The target was a DNA-binding protein with a PD1-like DNA-binding motif, from Faecalibaculum.

Target sequence: METKRTANCLVIRLDPGEELINSLLTACQEHDIHCAQITGIGAAKKITCGVFDPKTREYHSEKFKGIFEITSLNGTITTMDGGLYPHIHVTFADEKYKVRGGHLNKCVISATAEIVLMILDLEIDRQASQEVGLNLFRF

Starting nanobody, numbered sequentially along the chain: EVQLVESGGGLVQPGGSLTLSCAASGFTRGIKDIAWYRQAPGKKRELVAYIDPDGEKYYMKSVKGRFTISRDNAKNSVYLQMNSLRAEDTAVYYCAAFSKVIEEFYWGQGTLVTVSS

Predicted complex (target, then binder):
Amino acid sequence: METKRTANCLVIRLDPGEELINSLLTACQEHDIHCAQITGIGAAKKITCGVFDPKTREYHSEKFKGIFEITSLNGTITTMDGGLYPHIHVTFADEKYKVRGGHLNKCVISATAEIVLMILDLEIDRQASQEVGLNLFRF
Amino acid sequence: EVQLVESGGGLVQPGGSLTLSCAASGFTRGIKDIAWYRQAPGKKRELVAYIDPDGEKYYMKSVKGRFTISRDNAKNSVYLQMNSLRAEDTAVYYCAAFSKVIEEFYWGQGTLVTVSS
């Protein structure tokens, strides 16, 4: 993983075999980043993602292995209970151009990923919501 | 009630080894992400290592090659083997369990590791 910092941005290149969430947590720890917007693209060989059903409060996830283009990577870095909390959604296409996506749990890079963190000058925490069944922003 | 109980902390000399244990109980659903964090005095809490539900292991750069995380699902326990300890590894070590979707982080109470000559 290679990074370059500007005033309000951290630009990240992920390399083959690196896991996206772990790499972002490492980069944020090294750069003392606690609140940011995430955007990116890349190529992956393993993706685990899913969908939350707010009525049943069930999370349905699936593991994908193959040749993937990460067509959209969006999310936030916030904090919960003193730790970094990444929240990321992904869309990706396979070799037949079929698109899937969801809430990202794991993404192993096959060739490269290009990620920009837009660093926000504030603190946003997370709190569990019994009403919604998710960890929400706490302002 | 979910509980995480750390053990194995103590005083150790530089270059020494220590094994931390995290016993988990009260989970009603499958395996979560289990992590070790640490917090040195006056520092922010930082991720040290974690093991995901697939059994894949991840380490922060400063501990890679020295620390090993492992899981015993039959005992609902996670271990951190710490080798080649350095003074900068002195911290309170916390075990954490989390769901990426619905619930708050579950934290243990911490176990102190002191690396001192």

Every structure and binding outcome here was computed, with nothing measured experimentally.

The first variant made the swaps S99N and K100Y in the binder's CDR3. The starting design had no reliable placement on the target, so neither old residue had assignable contacts. The pair was predicted to impair binding. The variant could not be placed either, leaving no structural explanation.

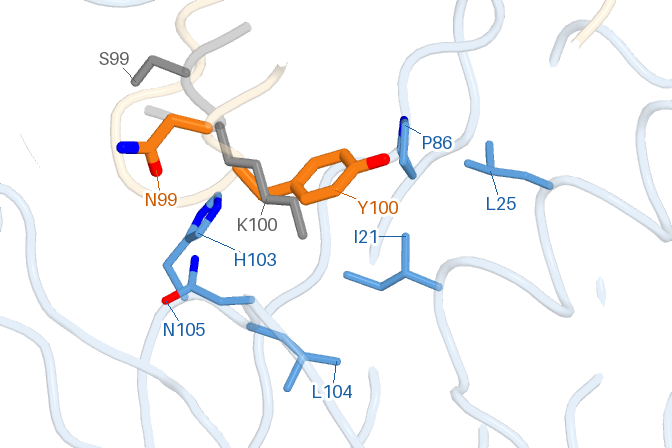
Binder swaps S99N and K100Y near target I21, P86, H103 and N105, with old side chains gray, new ones orange and target residues blue. Throughout, dashed lines are the polar contacts of just the one model drawn; some don't hold up in repeat predictions, and the text doesn't count them.

K100M alone replaced the same lysine in the starting design. It was predicted to improve binding and became the running best. The binder now had a credible pose, but M100 made no consistent target contact, so any benefit may have come from removing a positive charge or altering the loop.

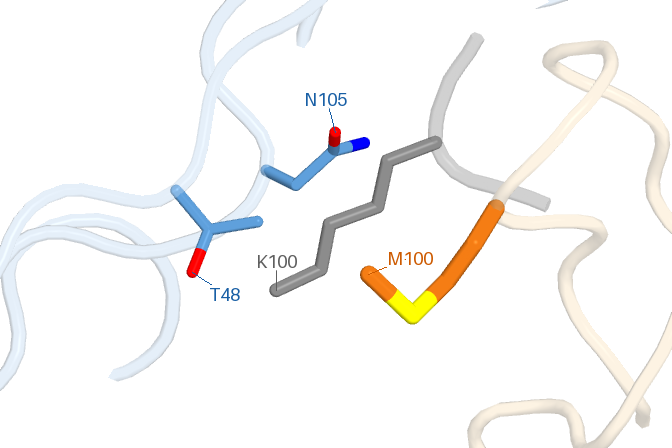
K100M near target T48 and N105, with the old binder overlaid on the new pose.

Next came E56D in CDR2 with M100Y and V101S in CDR3. E56 had grazed target K106, M100 had no regular partner, and V101 had rested on target Y59. The combination was predicted to boost binding and was carried forward. D56 formed a salt bridge with target K106, and Y100 lay against target Y59 and N105, while S101 had no lasting contact. The shorter acid may have positioned its charge better, though no swap was isolated.

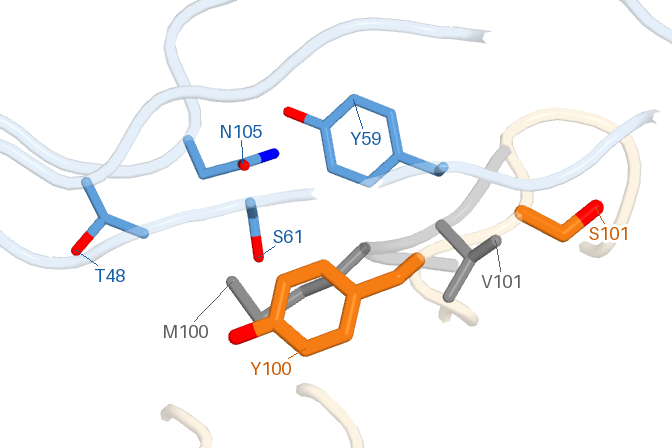
M100Y and V101S near target T48, Y59, S61 and N105.

Y100M and E103Q replaced the tyrosine lying on target Y59 and N105 and a glutamate that brushed target N135. This was predicted to be advantageous, and both swaps were kept. M100 made a backbone hydrogen bond to target H103 and packed against N105, binder S101 settled onto target Y59, and Q103 lightly touched target L134 and N135. A flexible methionine, a neutral amide or both may have helped CDR3 seat itself.

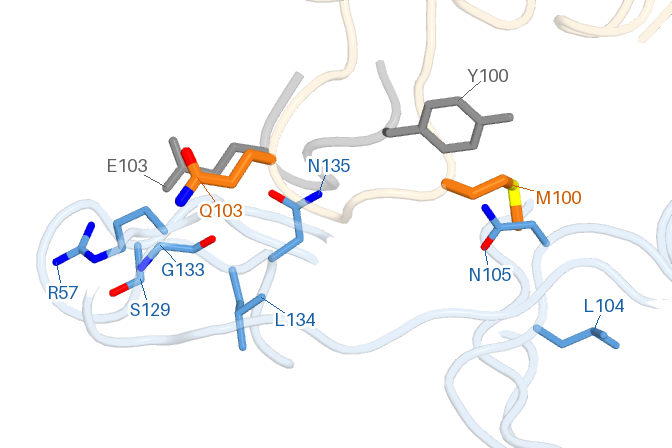
Y100M and E103Q near target L104, N105, L134 and N135.

In CDR2, D52Q and Y58T replaced an aspartate salt-bridged to target K106 and a tyrosine resting on target E19 and N22. The variant was predicted to improve binding and became the running best. Q52 hydrogen-bonded to target E19, N22 and K106, while T58 packed against target N22 and hydrogen-bonded to T26. Framework Y37 gained contacts with target G83 and L84, and framework L47 with target Q29, although binder D54 lost a salt bridge to target K63. An amide both donates and accepts hydrogen bonds, which plausibly suited a spot between an acid and a lysine, but the smaller residue at 58 may also have helped.

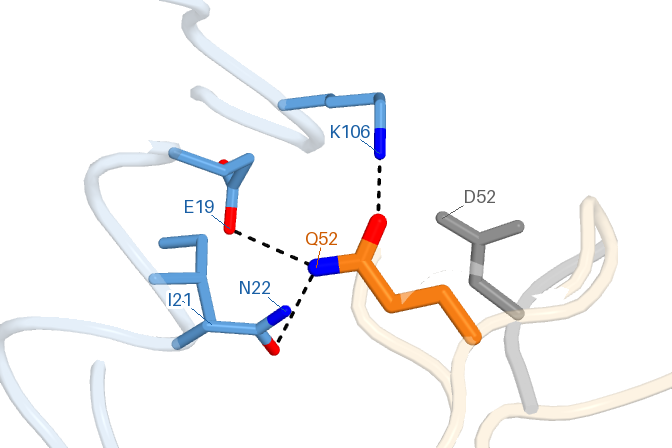
D52Q among target E19, I21, N22 and K106.

K57T changed a CDR2 lysine that only skimmed target N22. It was predicted to be very damaging. T57 had no stable contact, and its neighbors shifted: Q52 lost its hydrogen bonds to target E19 and N22, and T58 bonded to target N22 instead of T26. New contacts, including a salt bridge from binder K61 to target E30, did not compensate. K57 probably mattered by maintaining the shape of CDR2.

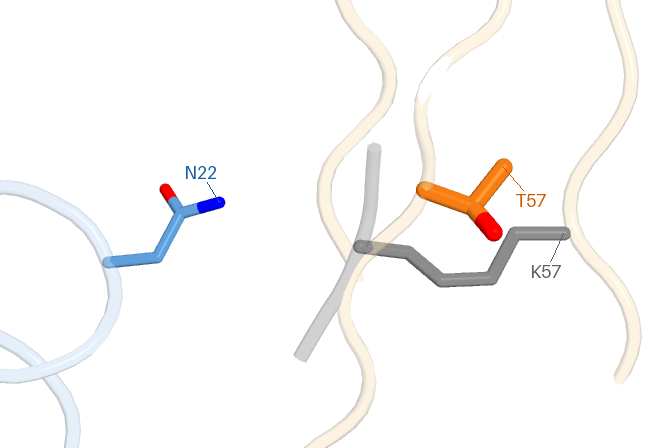
K57T beside target N22.

Another variant combined K57T with T58G and I102T. Besides the lysine's light contact, T58 had engaged target N22 and T26, and I102 in CDR3 had leaned on target Y59. The set was predicted to diminish binding sharply. No dependable pose emerged. K57T had been harmful alone, so the cost of the other swaps was unknown.

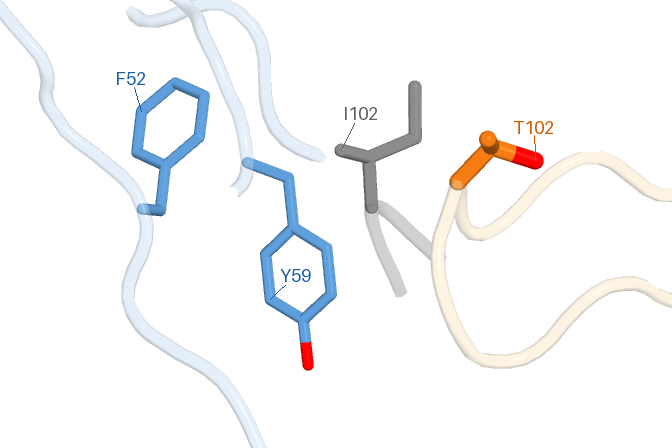
I102T near target F52 and Y59.

Y50T shrank a CDR2 residue that had packed against target L25. This was predicted to impair binding severely. T50 hydrogen-bonded to target N22, but binder Q52 lost its own bond there, and binder T58 and M60 lost contacts with target T26. The aromatic ring probably supported CDR2 against the target helix in a way that a small polar side chain could not.

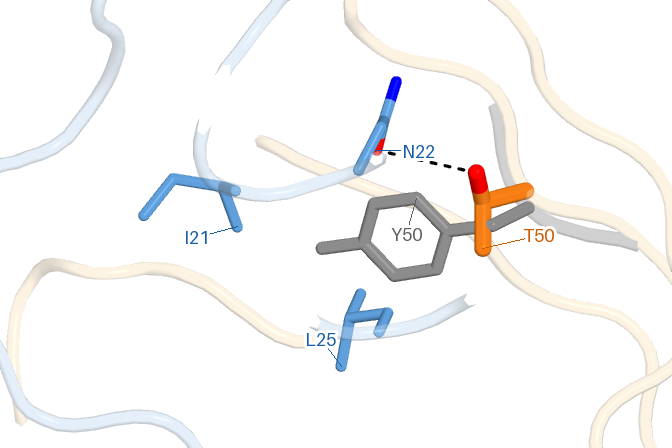
Y50T near target I21, N22 and L25.

In CDR3, S101A and F105Y altered a serine resting on target Y59 and a phenylalanine nestled against target M80, G83 and Y85. Together they were predicted to be highly damaging. A101 still touched target Y59, and Y105 hydrogen-bonded to the backbone of target M80. However, binder F98 came away from target Y85 and P86, and binder M100 lost its backbone bond to target N105, suggesting a wider disturbance of the loop.

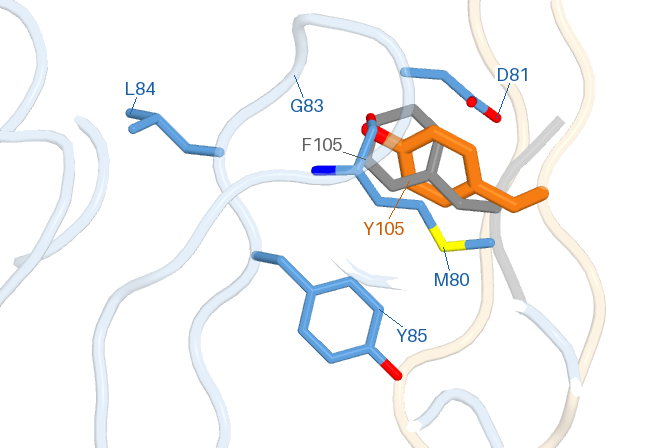
F105Y near target M80, D81, G83 and Y85.

S101A was then paired with D54E, changing the serine on target Y59 and a CDR2 aspartate salt-bridged to target K106. The variant was predicted to diminish binding greatly. It could not be placed reliably, so contacts did not explain why such conservative swaps cost so much.

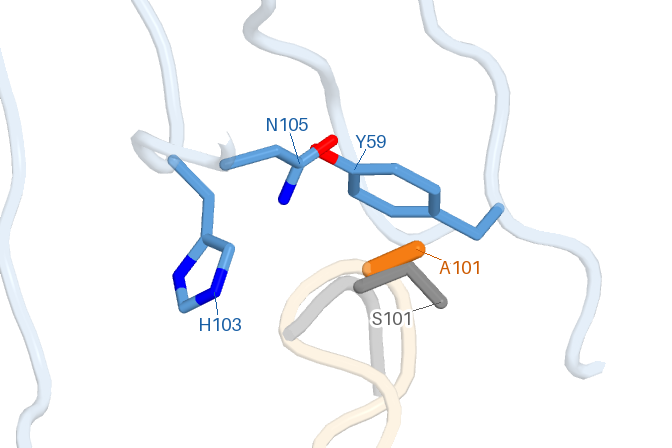
S101A near target Y59, H103 and N105.

Q52D and D56T replaced the glutamine bonded to target E19, N22 and K106 and an aspartate paired with that same lysine. This was predicted to impair binding strongly. D52 formed a salt bridge with target K106, but T56 only brushed target N22 and K106, and binder T58 lost its bond to target T26. Moving the acid to 52 sacrificed the amide's hydrogen bonds and may have brought negative charge too near target E19.

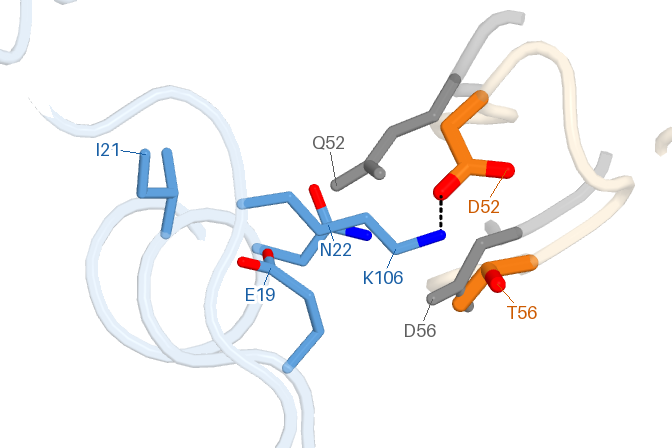
Q52D and D56T near target E19, N22 and K106.

F105Y by itself added a hydroxyl to the ring lying against target M80, G83 and Y85. It was predicted to be tolerated, with about the same binding, and the running best stayed unchanged. Y105 preserved that packing and added contact with target L84, including a hydrogen bond to its backbone, for no evident benefit. This pointed to S101A as the problem in their earlier pairing, at least in that combination.

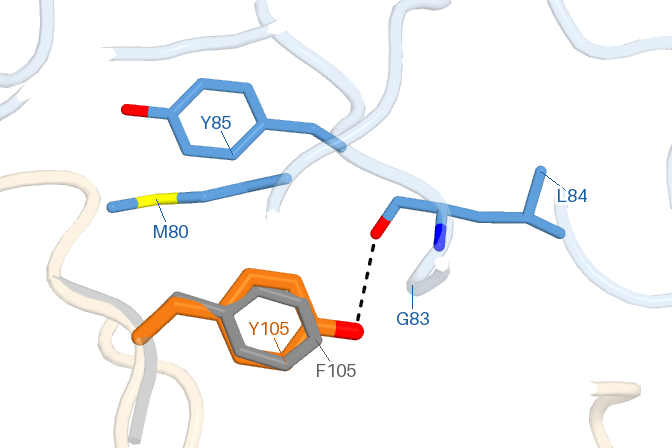
F105Y beside target M80, G83, L84 and Y85.

D56T with S101A removed an acid paired with target K106 and the serine hydroxyl near target Y59. The pair was predicted to be severely damaging. The modelled placement was too uncertain to read, though a lost charge pair and an altered CDR3 were both plausible causes.

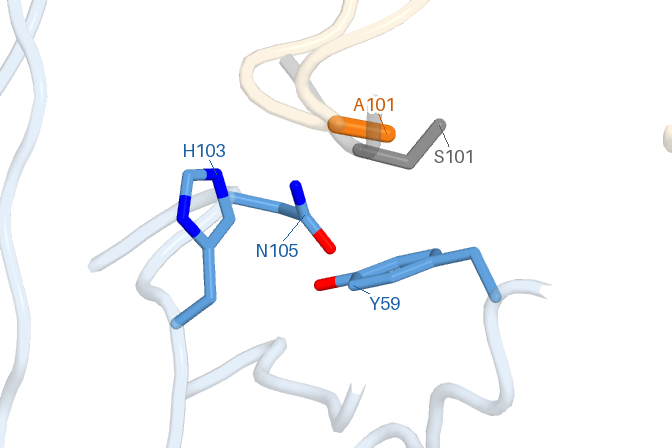
S101A with target Y59, H103 and N105.

D54E and F105Y changed the other aspartate bridging to target K106 and the ring on target M80, G83 and Y85. They were predicted to diminish binding markedly. E54 kept the salt bridge, but Y105 packed only against target Y85, and binder Y37, Q52 and T58 lost hydrogen bonds to target L84, N22 and T26, respectively. Since F105Y alone was tolerated, the longer acid was the likely cause, perhaps displacing the binder while maintaining its charge pair.

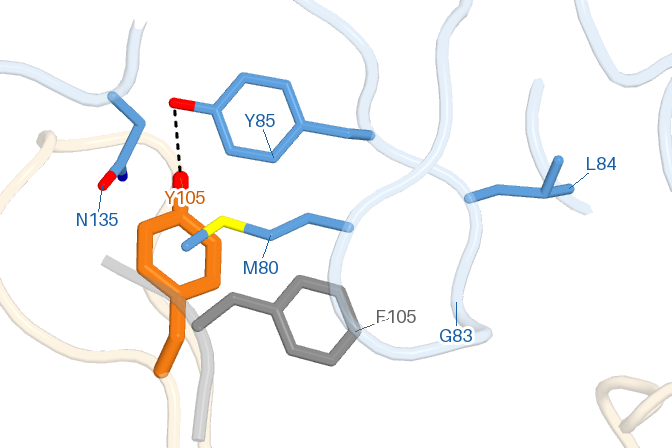
F105Y near target M80, G83, Y85 and N135.

D56R and S101V reversed a charge that had paired with target K106 and restored valine where serine had touched target Y59. The result was predicted to be very damaging. There was no trustworthy pose to inspect. Repulsion between the arginine and the target lysine was a reasonable guess, but valine may have contributed.

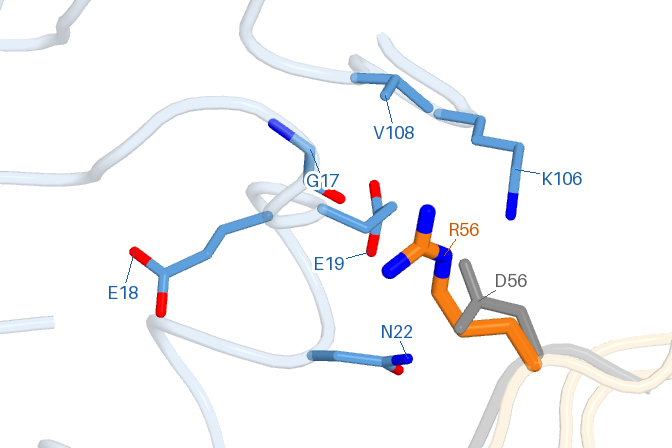
D56R near target E18, E19, N22 and K106, with the variant overlaid on the earlier design's pose.

D56T, S101A and F105Y together altered the binder residues touching target K106, Y59 and the patch around Y85, respectively. This was predicted to impair binding heavily. As with D56T and S101A before, no convincing pose appeared, so the tyrosine offered no rescue.

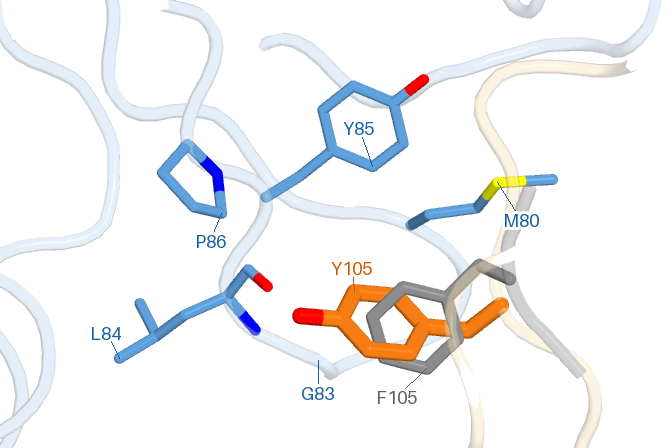
F105Y near target M80, G83, Y85 and P86, with the variant overlaid on the earlier design's pose.

R29H, Y50D and D54F changed a CDR1 arginine without a regular partner, the tyrosine on target L25 and an aspartate paired with target K106. The swaps were predicted to diminish binding drastically. The binder's position was unresolved, but putting a charge beside a leucine and removing one beside a lysine were both likely liabilities.

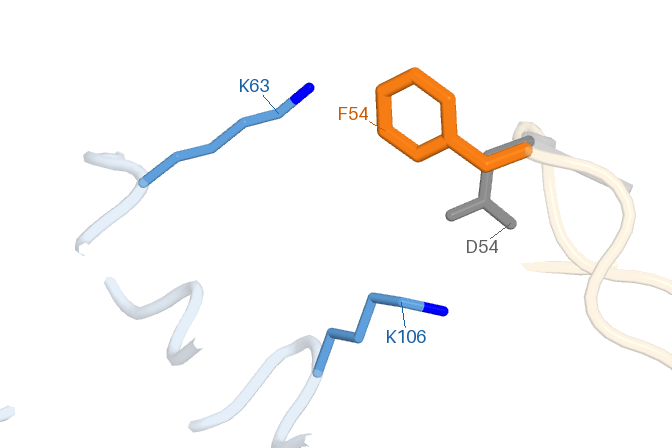
D54F near target K63 and K106, with the variant overlaid on the earlier design's pose.

Y50T, Q52S and T58S trimmed CDR2 side chains that had collectively contacted target E19, N22, L25, T26 and K106. This was predicted to be strongly damaging. S58 retained the hydrogen bond to target T26, but T50 only grazed target N22, S52 had no persistent contact, and binder M60 left target T26. The shorter residues probably lacked the necessary reach, although Y50T alone had already been very costly.

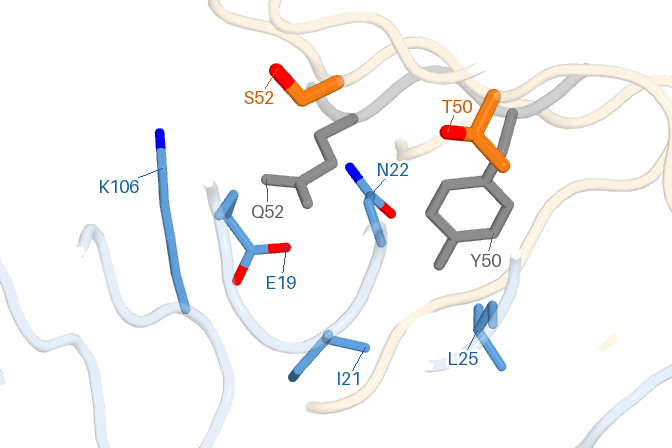
Y50T and Q52S near target E19, N22, L25 and K106.

The overall best was the variant that introduced D52Q and Y58T. It also carried E56D, K100M, V101S and E103Q relative to the start, and the full set was predicted to improve binding greatly, with moderate confidence in the modelled interface.

Final sequence: EVQLVESGGGLVQPGGSLTLSCAASGFTRGIKDIAWYRQAPGKKRELVAYIQPDGDKTYMKSVKGRFTISRDNAKNSVYLQMNSLRAEDTAVYYCAAFSMSIQEFYWGQGTLVTVSS

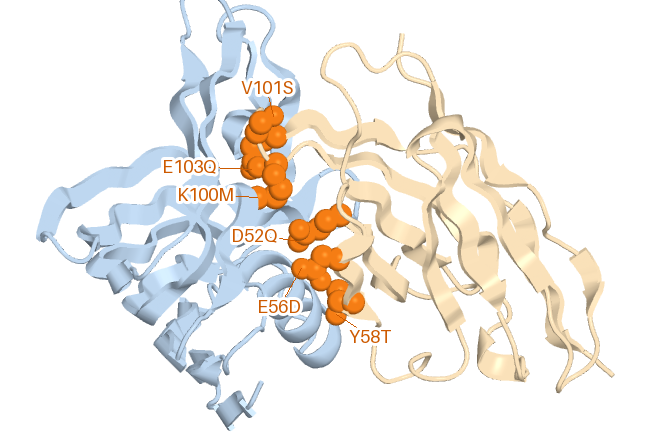
The final complex, with the target pale blue, the binder pale orange and side chains that differ from the start as orange spheres.

For this target, the predictions favored a precisely fitted, largely polar CDR2: short acids at 54 and 56 for target K106, glutamine at 52 linking target E19, N22 and K106, and threonine at 58 for target N22 and T26. They also favored tyrosine at 50 against target L25 and retaining binder K57 despite its minimal contact. Framework L47, M60 and K61 covered the target helix out to E30, while framework Y37 and W107 met the target stretch from D81 to L84.

In CDR3, the preferred design had methionine at 100 against target I21, P86 and N105, serine at 101 and isoleucine at 102 on target Y59, and aromatic rings at 98 and 105 around target Y85, with phenylalanine or tyrosine acceptable at 105. Neutral Q103, marginal when introduced, contacted target Y85, P86, H87, H103 and N135 in the final model. The predictions argued against threonine at binder positions 50 and 57 and, on evidence from combined swaps, against lengthening D54, removing the acid at 56, shortening Q52 or replacing S101.